The starting design is an 80-residue minibinder that lays its first helix and second strand against UDP-glucose 6-dehydrogenase from Campylobacterales, or possibly one domain of that enzyme.

Target sequence: MRISVLGINKNELQSGKNLAEMGNEIIYVCKNDERIADIKRGYYSDGEKDILKSIRKEKRVNFTADLREALYGSSMCFISESNIGGTGELFTILSNAKEVGANMSSHTFIIDRSTLAVSRVHQIKDTVQSELDKRASNLTFEVISDSSFLRA

Starting binder: MRRTITIQFKSRKELLKIILDFGDALKERLKGATINADLGEDGGLPTFTVRYDEESDVEDIVREILRELFDDDDYEIFVN

This is the structural model for those sequences.
């Protein structure tokens, strides 16, 4: 399966490495071109050094700044509160949902990795659907989030 | 002799837990086993395949992880 991951952070890197070793294609999206070039050349920050060094060797893992390219052919997409880069330190799960809705090309399973309250799932769905409506698109999607935090 | 355990989940509702908790636990605790994960697309359900040597404790470990994370009704196991 081709899987897009919006953002590069330590927790998503380990799971992406595991999924790739289990036979999946993983595409990480970060709009910071310099960070992507550094990762590809082997220049890592201290906090991510060991995992990035390991994951760079995996043939099924790629890094791109082009979200539309990443989403093309992807059946599954991971979103979180992590900033995918670009301008400033703007981050929200809804900003990432908006980018997915604007750039998706097929039916997509959207995996919400946030630890948000229940109400955010509705906002994610509305945000994605609003972008599809702006495109006059009939594409469909599902949002899957961790419901275990919702019940004690 | 090489054996295969197939684990098929009955829903995508807990796909995050399946990937982050179950998939990561398999990779961490079953070093040396061959693990494949089909996360389901176009109506498929998440399916894991583990190939291992019969003399190993891999089957016991897989069953232990499943009991720790899920109810018996969440998945089916097939051993060949």
């Amino acid at each position: 399966m081709r899987i897009s991951v919006l953002g590069i952070n330590k927790n998503e890197l380990q799971s992406g490495k595991n999924l790739a070793e289990m036979g999946n294609e993983i595409i990480y999206v970060c709009k910071n071109d310099e960070r992507i070039a550094d990762i590809k050349r082997g220049y890592y920050s201290d906090g991510e050094k060991d995992i990035l060094k390991s994951i760079r060797k995996e043939k099924r893992v790629n890094f791109t700044a082009d979200l539309r390219e990443a989403l093309y052919g992807s059946s599954m997409c991971f979103i979180s509160e992590s900033n995918i880069g670009g301008t400033g330190e703007l981050f929200t799960i809804l900003s990432n949902a908006k980018e997915v809705g604007a750039n998706m090309s097929s039916h997509t399973f959207i995996i919400d990795r946030s630890t948000l309250a229940v109400s955010r799932v509705h906002q994610i769905k509305d945000t994605v659907q609003s972008e599809l409506d702006k495109r006059a698109s009939n594409l469909t999607f599902e949002v899957i989030s961790d419901s275990s935090f919702l019940r004690a | 002799m090489r054996r295969t355990i197939t684990i098929q989940f009955k829903s995508r509702k807990e796909l995050l837990k399946i990937i982050l908790d179950f998939g990561d636990a398999l990779k961490e605790r079953l070093k040396g086993a061959t693990i494949n994960a089909d996360l389901g697309e176009d109506g498929g359900l998440p399916t894991f395949t583990v190939r291992y040597d019969e003399e190993s404790d891999v089957e016991d470990i897989v069953r232990e992880i499943l009991r720790e994370l899920f109810d018996d009704d969440d998945y089916e196991i097939f051993v060949n």

Every structure and binding outcome here is a computer prediction, with nothing measured at the bench.

The binder's Leu15, Leu16 and Ile19 cover a hydrophobic patch that includes target Leu19, Met76, Ile111 and Ile144. Further along the helix, binder Asp24 hydrogen-bonds to target Ser15 and Asn18, and binder Lys27 forms a salt bridge with target Glu21. The second strand runs past target Met22, making a backbone hydrogen bond through binder Ala37. Each new design is compared with the reference, the best so far, beginning with this one.

## Positions 27 and 41

What does Lys27Glu + Glu41Met do? It scores far below the reference, and no reliable binding pose emerges. The helix mutation puts a negative charge where lysine pairs with target Glu21, so repulsion is plausible. The loop mutation also removes the glutamate that hydrogen-bonds to target Ser75, and either could contribute.

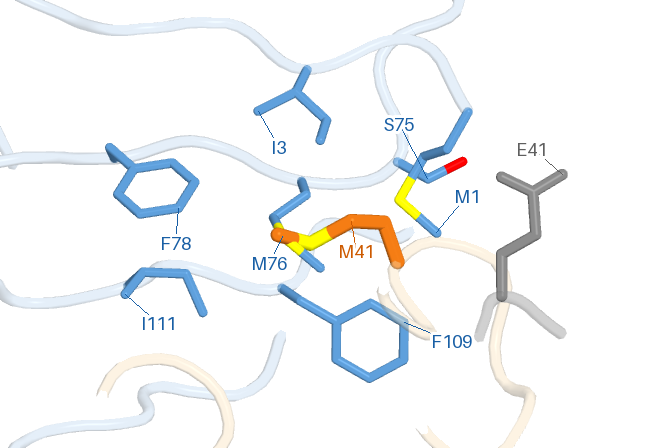
Glu41Met is overlaid on the reference pose, old side chain gray and new orange, with target residues including Met1, Ser75 and Met76 in blue. Dashes in these pictures mark polar contacts in a single prediction; the description keeps to bonds found in a majority of the models.

## Positions 13, 16 and 23

How does Lys13Arg + Leu16Ile + Gly23Ala fare? Predicted binding is much stronger, and all three mutations carry forward in the new reference.

In the binder's loop, Lys13 has no consistent partner, whereas arginine forms a salt bridge with target Glu142 and lies against Ile144. In the helix, Leu16 meets target Ile111 and Asp146, while isoleucine finds a wholly hydrophobic set: Phe109, Ile111 and Ile144. Ala23 rests a methyl group on target Met22, which glycine only grazes, although binder Phe48 loses its packing there. Each mutation looks useful, but their contributions cannot be separated.

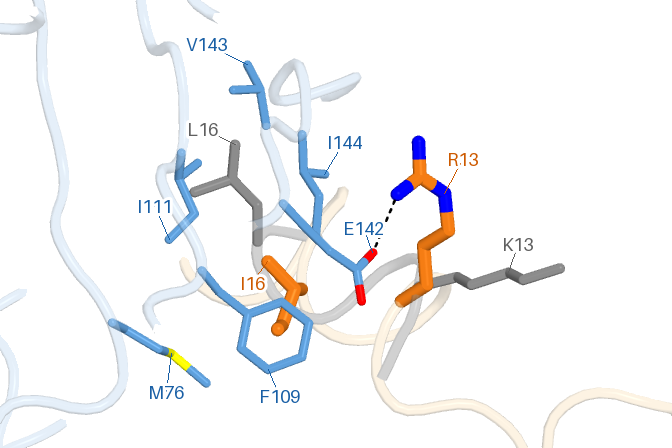
Leu16Ile and Lys13Arg appear with target Phe109, Ile111, Glu142 and Ile144, the old binder overlaid on the new pose.

## Positions 17, 36 and 49

Does Lys17Leu + Asn36Glu + Thr49Val make a difference? Predicted affinity is essentially unchanged, so the reference stays. On the helix, Leu17 replaces lysine's glancing contacts with packing against target Ile144, Asp146 and Ser147. However, strand position 36 loses its hydrogen bond to the target's Met22 backbone, and binder Ile16 leaves target Ile111. These effects may cancel. Position 49, on the third strand, has no lasting contact either way.

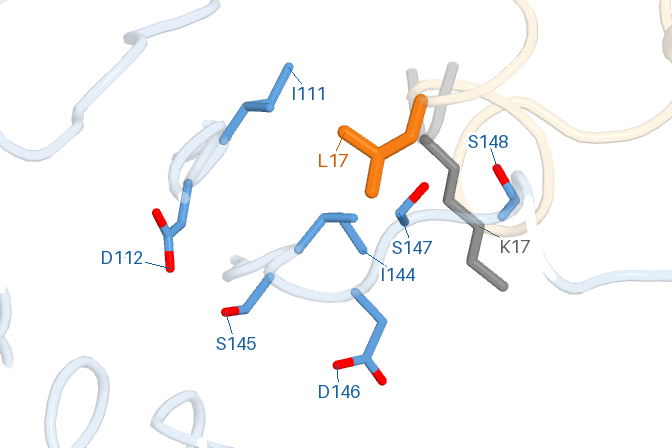
Lys17Leu is shown with target Ile144, Asp146 and Ser147.

## Positions 25 and 28

What about two conservative helix mutations, Ala25Val + Glu28Asp? They bring a large predicted loss. Neither original residue holds the target, and Val25 only brushes target Arg151, yet the binder shifts and its Ala23 leaves target Met22. Direct contacts explain little here. Valine and aspartate both favor helices less than the residues they replace, which may matter.

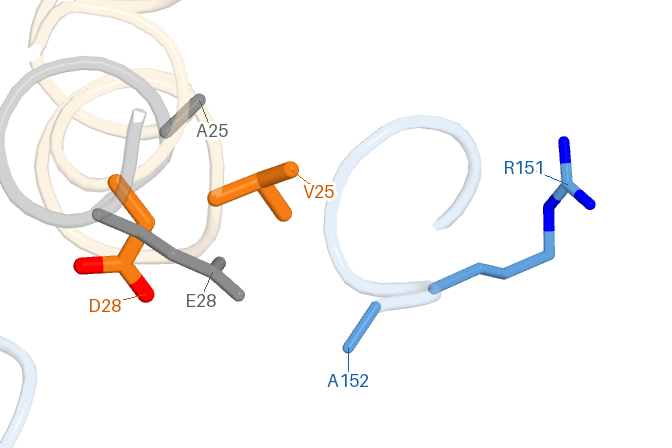
Ala25Val and Glu28Asp are drawn with target Arg151 and Ala152.

## Positions 37 and 48

How do the strands respond to Ala37Arg + Phe48Thr? The design falls far below the reference and cannot be placed with confidence. Ala37 sits close against target Met22, hydrogen-bonding through its backbone to that residue and target Asn24, so arginine may lack room. Phe48 hardly reaches the target, but losing its ring could disturb the binder's own fold.

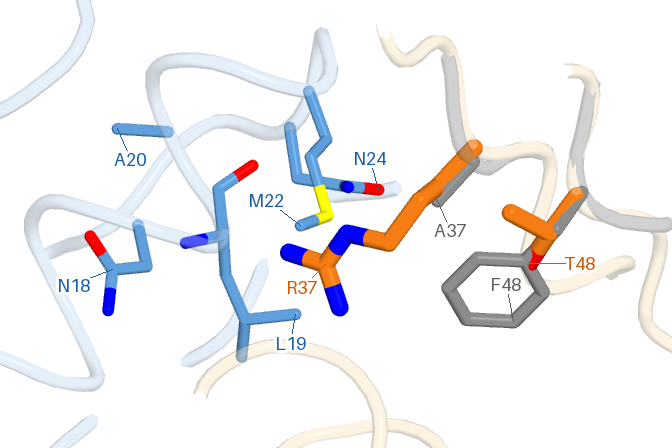
Ala37Arg and Phe48Thr are overlaid on the reference pose with target Leu19, Met22 and Asn24.

## Positions 20 and 26

What follows from Leu20Ile + Leu26Phe, both in the helix? Predicted affinity is much lower. The pose moves, and position 20 trades target Phe78 and Arg113 for Ile111, Asp146 and Phe149. Phe26 loses leucine's faint touch on target Met22, and binder Ala23 comes off that methionine too. Both mutations stay hydrophobic, which suggests that shape matters as well.

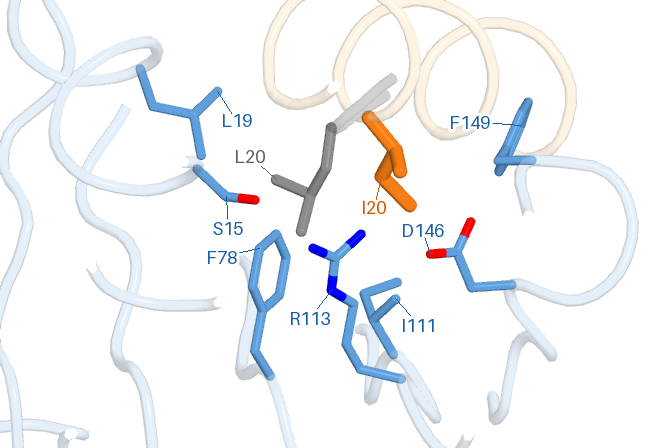
Leu20Ile is shown among target Phe78, Ile111, Arg113, Asp146 and Phe149.

## Positions 27 and 40

Where does Lys27Gln + Gly40Ser land? It scores far below the reference, with no dependable pose. Glutamine is long and polar but lacks the charge for lysine's salt bridge with target Glu21. Gly40 only skims target Met1, though its loop may need glycine's flexibility.

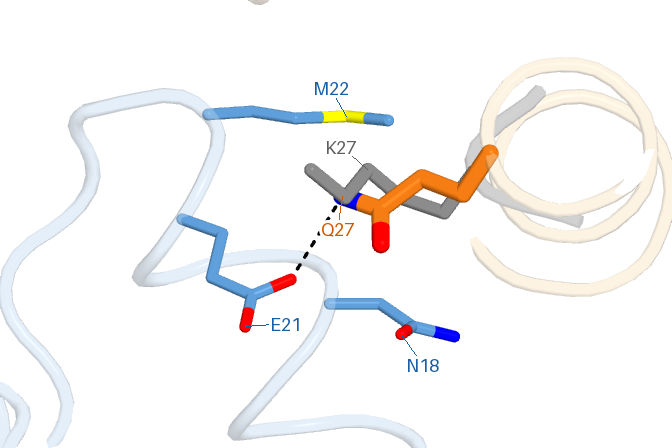
Lys27Gln appears with target Asn18, Glu21 and Met22.

## Positions 19 and 27

What happens to the helix's fit with Ile19Met + Lys27Tyr? Predicted binding is weaker. Met19 keeps isoleucine's contact with target Leu19 and adds Met1 and Met76. Tyr27 still lies against target Asn18, Glu21 and Met22, but without the salt bridge. The binder also shifts, losing contacts at Ile16, Leu20 and Ala23, and its new interactions apparently fail to compensate.

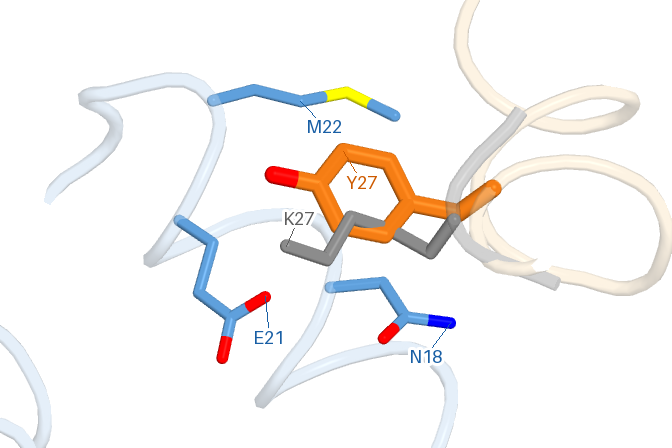
Lys27Tyr is drawn beside target Asn18, Glu21 and Met22.

## Positions 17 and 24

Which way does Lys17Asn + Asp24Pro move predicted affinity? It moves lower. Position 17 touches the target only lightly before and after. Proline gives up aspartate's hydrogen bonds to target Ser15 and Asn18 and, lacking a backbone NH, may strain the helix. Binder Leu20 also loses target Phe78.

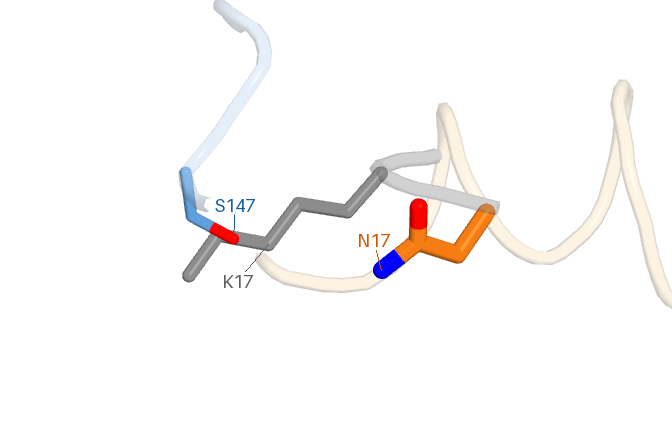
Lys17Asn is shown with target Ser147, the old binder overlaid on the new pose.

## Positions 26 and 35

What comes of Leu26Arg + Ile35Val? The predicted loss is large. On the strand, valine keeps isoleucine's contact with target Met22, while helix position 26 merely swaps a light touch on target Met22 for one on Asn18. Still, the pose changes, and binder Ile16, Leu20 and Ala23 each lose a partner. Perhaps the original residues help hold helix and strand together.

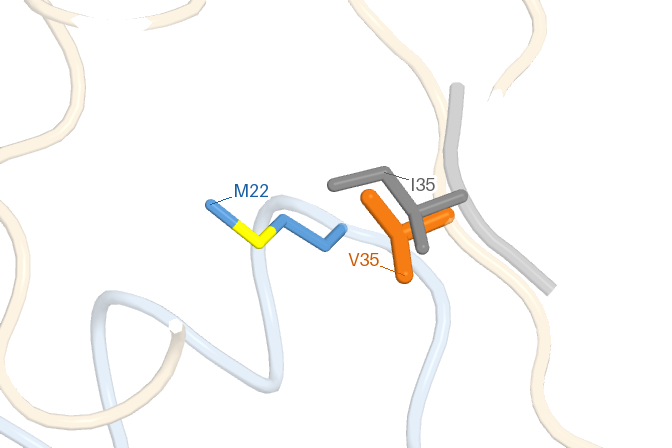
Ile35Val appears beside target Met22, with the old binder placed on the new pose.

## Positions 13, 17 and 24

How does Arg13Lys + Lys17Gln + Asp24Met compare? Predicted binding is far weaker, and the pose is uncertain. Methionine cannot reproduce aspartate's hydrogen bonds to target Ser15 and Asn18. Lys13 keeps the positive charge but may miss target Glu142, as it does in the starting design. Binder Lys17 has only marginal contacts to lose.

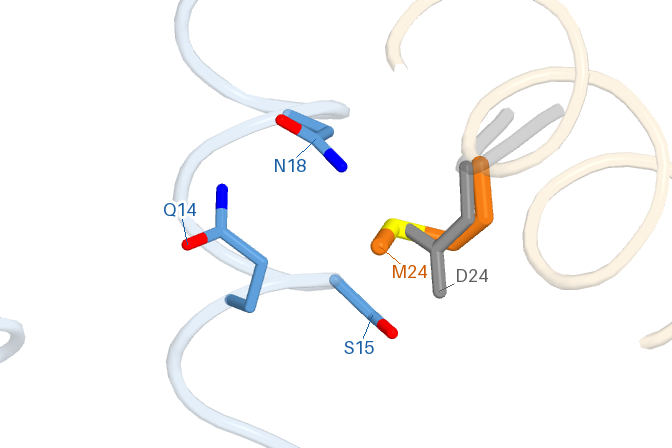
Asp24Met is overlaid on the reference pose near target Gln14, Ser15 and Asn18.

## Positions 13 and 27

And the pairing Arg13Lys + Lys27Asn? It scores far below the reference, without a trustworthy pose. These mutations alter the binder's side of the salt bridges to target Glu142 and Glu21, so they plausibly loosen both ends of the helix at once.

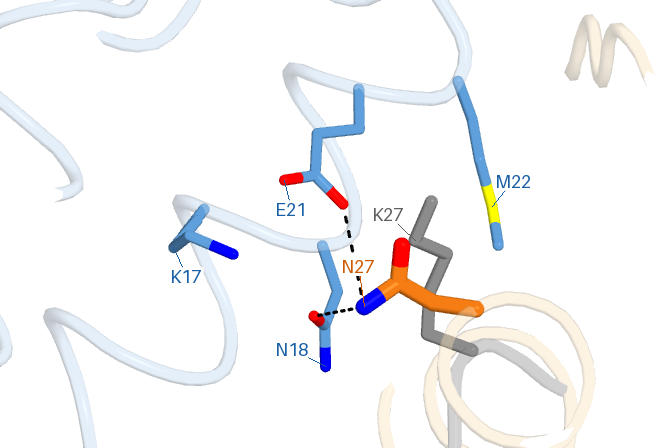
Lys27Asn is shown with target Asn18, Glu21 and Met22.

## Positions 16, 17 and 27

What is the effect of Ile16Val + Lys17His + Lys27Gly? Predicted affinity drops sharply. The shorter Val16 keeps target Phe109 and Ile144 but misses Ile111, while His17 stays as peripheral as lysine. Gly27 has no side chain to pair with target Glu21 or cover Asn18 and Met22. The binder shifts, perhaps because its helix has lost support in separate places.

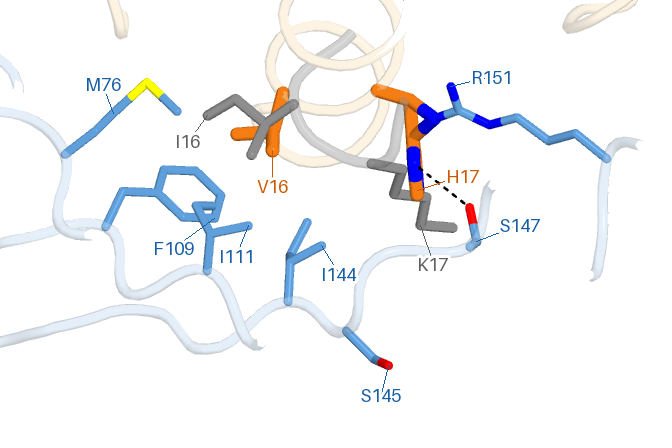
Ile16Val and Lys17His appear with target Phe109, Ile111, Ile144 and Ser145.

## Positions 24 and 41

How does Asp24Pro + Glu41Gln turn out? It scores below the reference. In the loop, glutamine rests on target Met1 just as glutamate does. Proline again forfeits the hydrogen bonds to target Ser15 and Asn18, and binder Leu20 again leaves target Phe78. The repetition points toward proline, although neither design tests it alone.

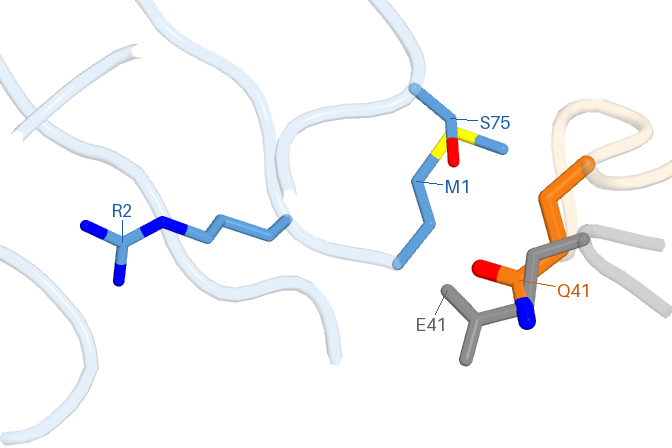
Glu41Gln is drawn with target Met1, Arg2 and Ser75.

## Positions 13, 35 and 39

What should we expect from Arg13Tyr + Ile35Trp + Leu39Thr? The result is a large predicted loss. Trp35 spreads beyond target Met22 to Leu19 and Asn24, but Tyr13 cannot form the salt bridge with target Glu142, and loop position 39 leaves target Met1 and Met76 for Phe109. In the shifted pose, binder Asp24 loses its hydrogen bond to target Asn18. The added aromatic packing seems a poor exchange.

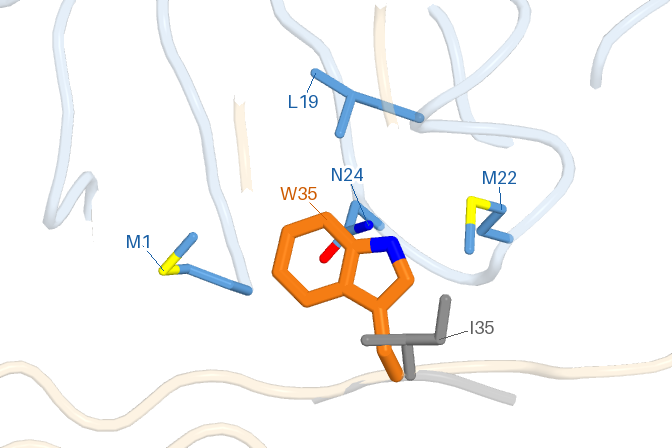
Ile35Trp is shown with target Leu19, Met22 and Asn24, the old binder overlaid on the new pose.

## Positions 27 and 41 revisited

Where does Lys27Leu + Glu41Arg stand? Its predicted binding is weaker than the reference's. Leucine preserves lysine's packing against target Asn18, Glu21 and Met22 but cannot pair charges with Glu21. Arg41 keeps only a trace of the contact with target Met1. Either loss could explain the decline.

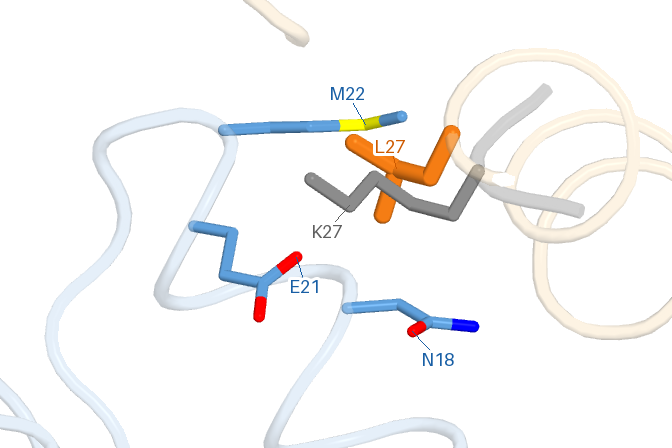
Lys27Leu appears alongside target Asn18, Glu21 and Met22.

## Positions 18 and 36

What does Ile18Lys + Asn36Glu bring? It gives a predicted gain and becomes the reference. The contacts do not readily explain why. Helix position 18 stops packing against target Arg151, and strand position 36 loses its hydrogen bond to the target's Met22 backbone. Binder Leu20 gains target Ile111, while binder Arg13 comes near the like-charged target Lys125. Asn36Glu also occurs in the design that scores level with its reference, hinting at a role for Lys18, but neither mutation is isolated.

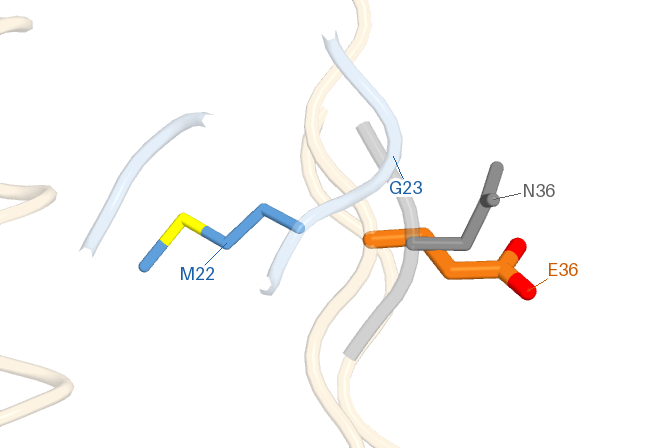
Asn36Glu is drawn with target Met22 and Gly23.

## What the target wants

The best design overall carries Lys13Arg + Leu16Ile + Ile18Lys + Gly23Ala + Asn36Glu. It scores far above the start, with a confidently predicted interface.

Final binder: MRRTITIQFKSRRELIKKILDFADALKERLKGATIEADLGEDGGLPTFTVRYDEESDVEDIVREILRELFDDDDYEIFVN

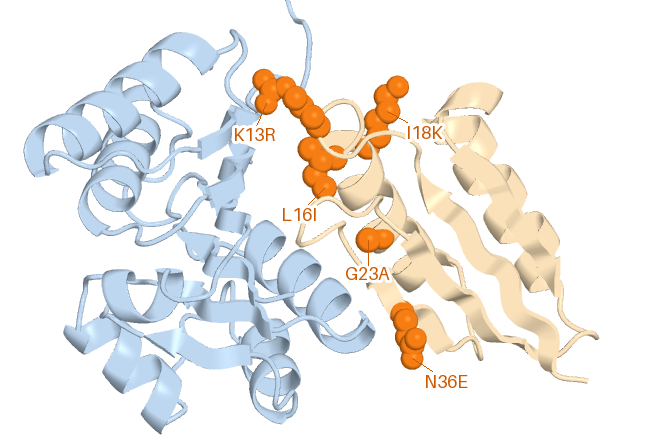
The final complex shows the target in pale blue and the binder in pale orange, with side chains that differ from the start as orange spheres.

The predictions favor a helix with a closely fitted hydrophobic face: binder Ile16 against target Phe109, Ile111 and Ile144, binder Leu20 against target Leu19, Phe78, Ile111 and Arg113, and the small binder Ala23 on target Met22. The binder's Ile35 and compact Ala37 flank that methionine, while its Leu39 covers target Met1 and Met76.

Around this face, they favor matched polar groups: arginine at 13 for target Glu142, aspartate at 24 for target Ser15 and Asn18, and lysine at 27 for target Glu21. Every design replacing Lys27 scores lower, though always with other mutations present. Binder Lys17 ends up hydrogen-bonded to the target's Asp112 backbone, but leucine appears tolerated there too.

The predictions disfavor designs that remove the salt bridges, put proline in the helix, crowd the second strand or reshape the hydrophobic residues at 20 and 26. Extra contacts are no guarantee, since every design that shifts the binder's Ala23 off target Met22 has lower predicted affinity, whatever it gains elsewhere.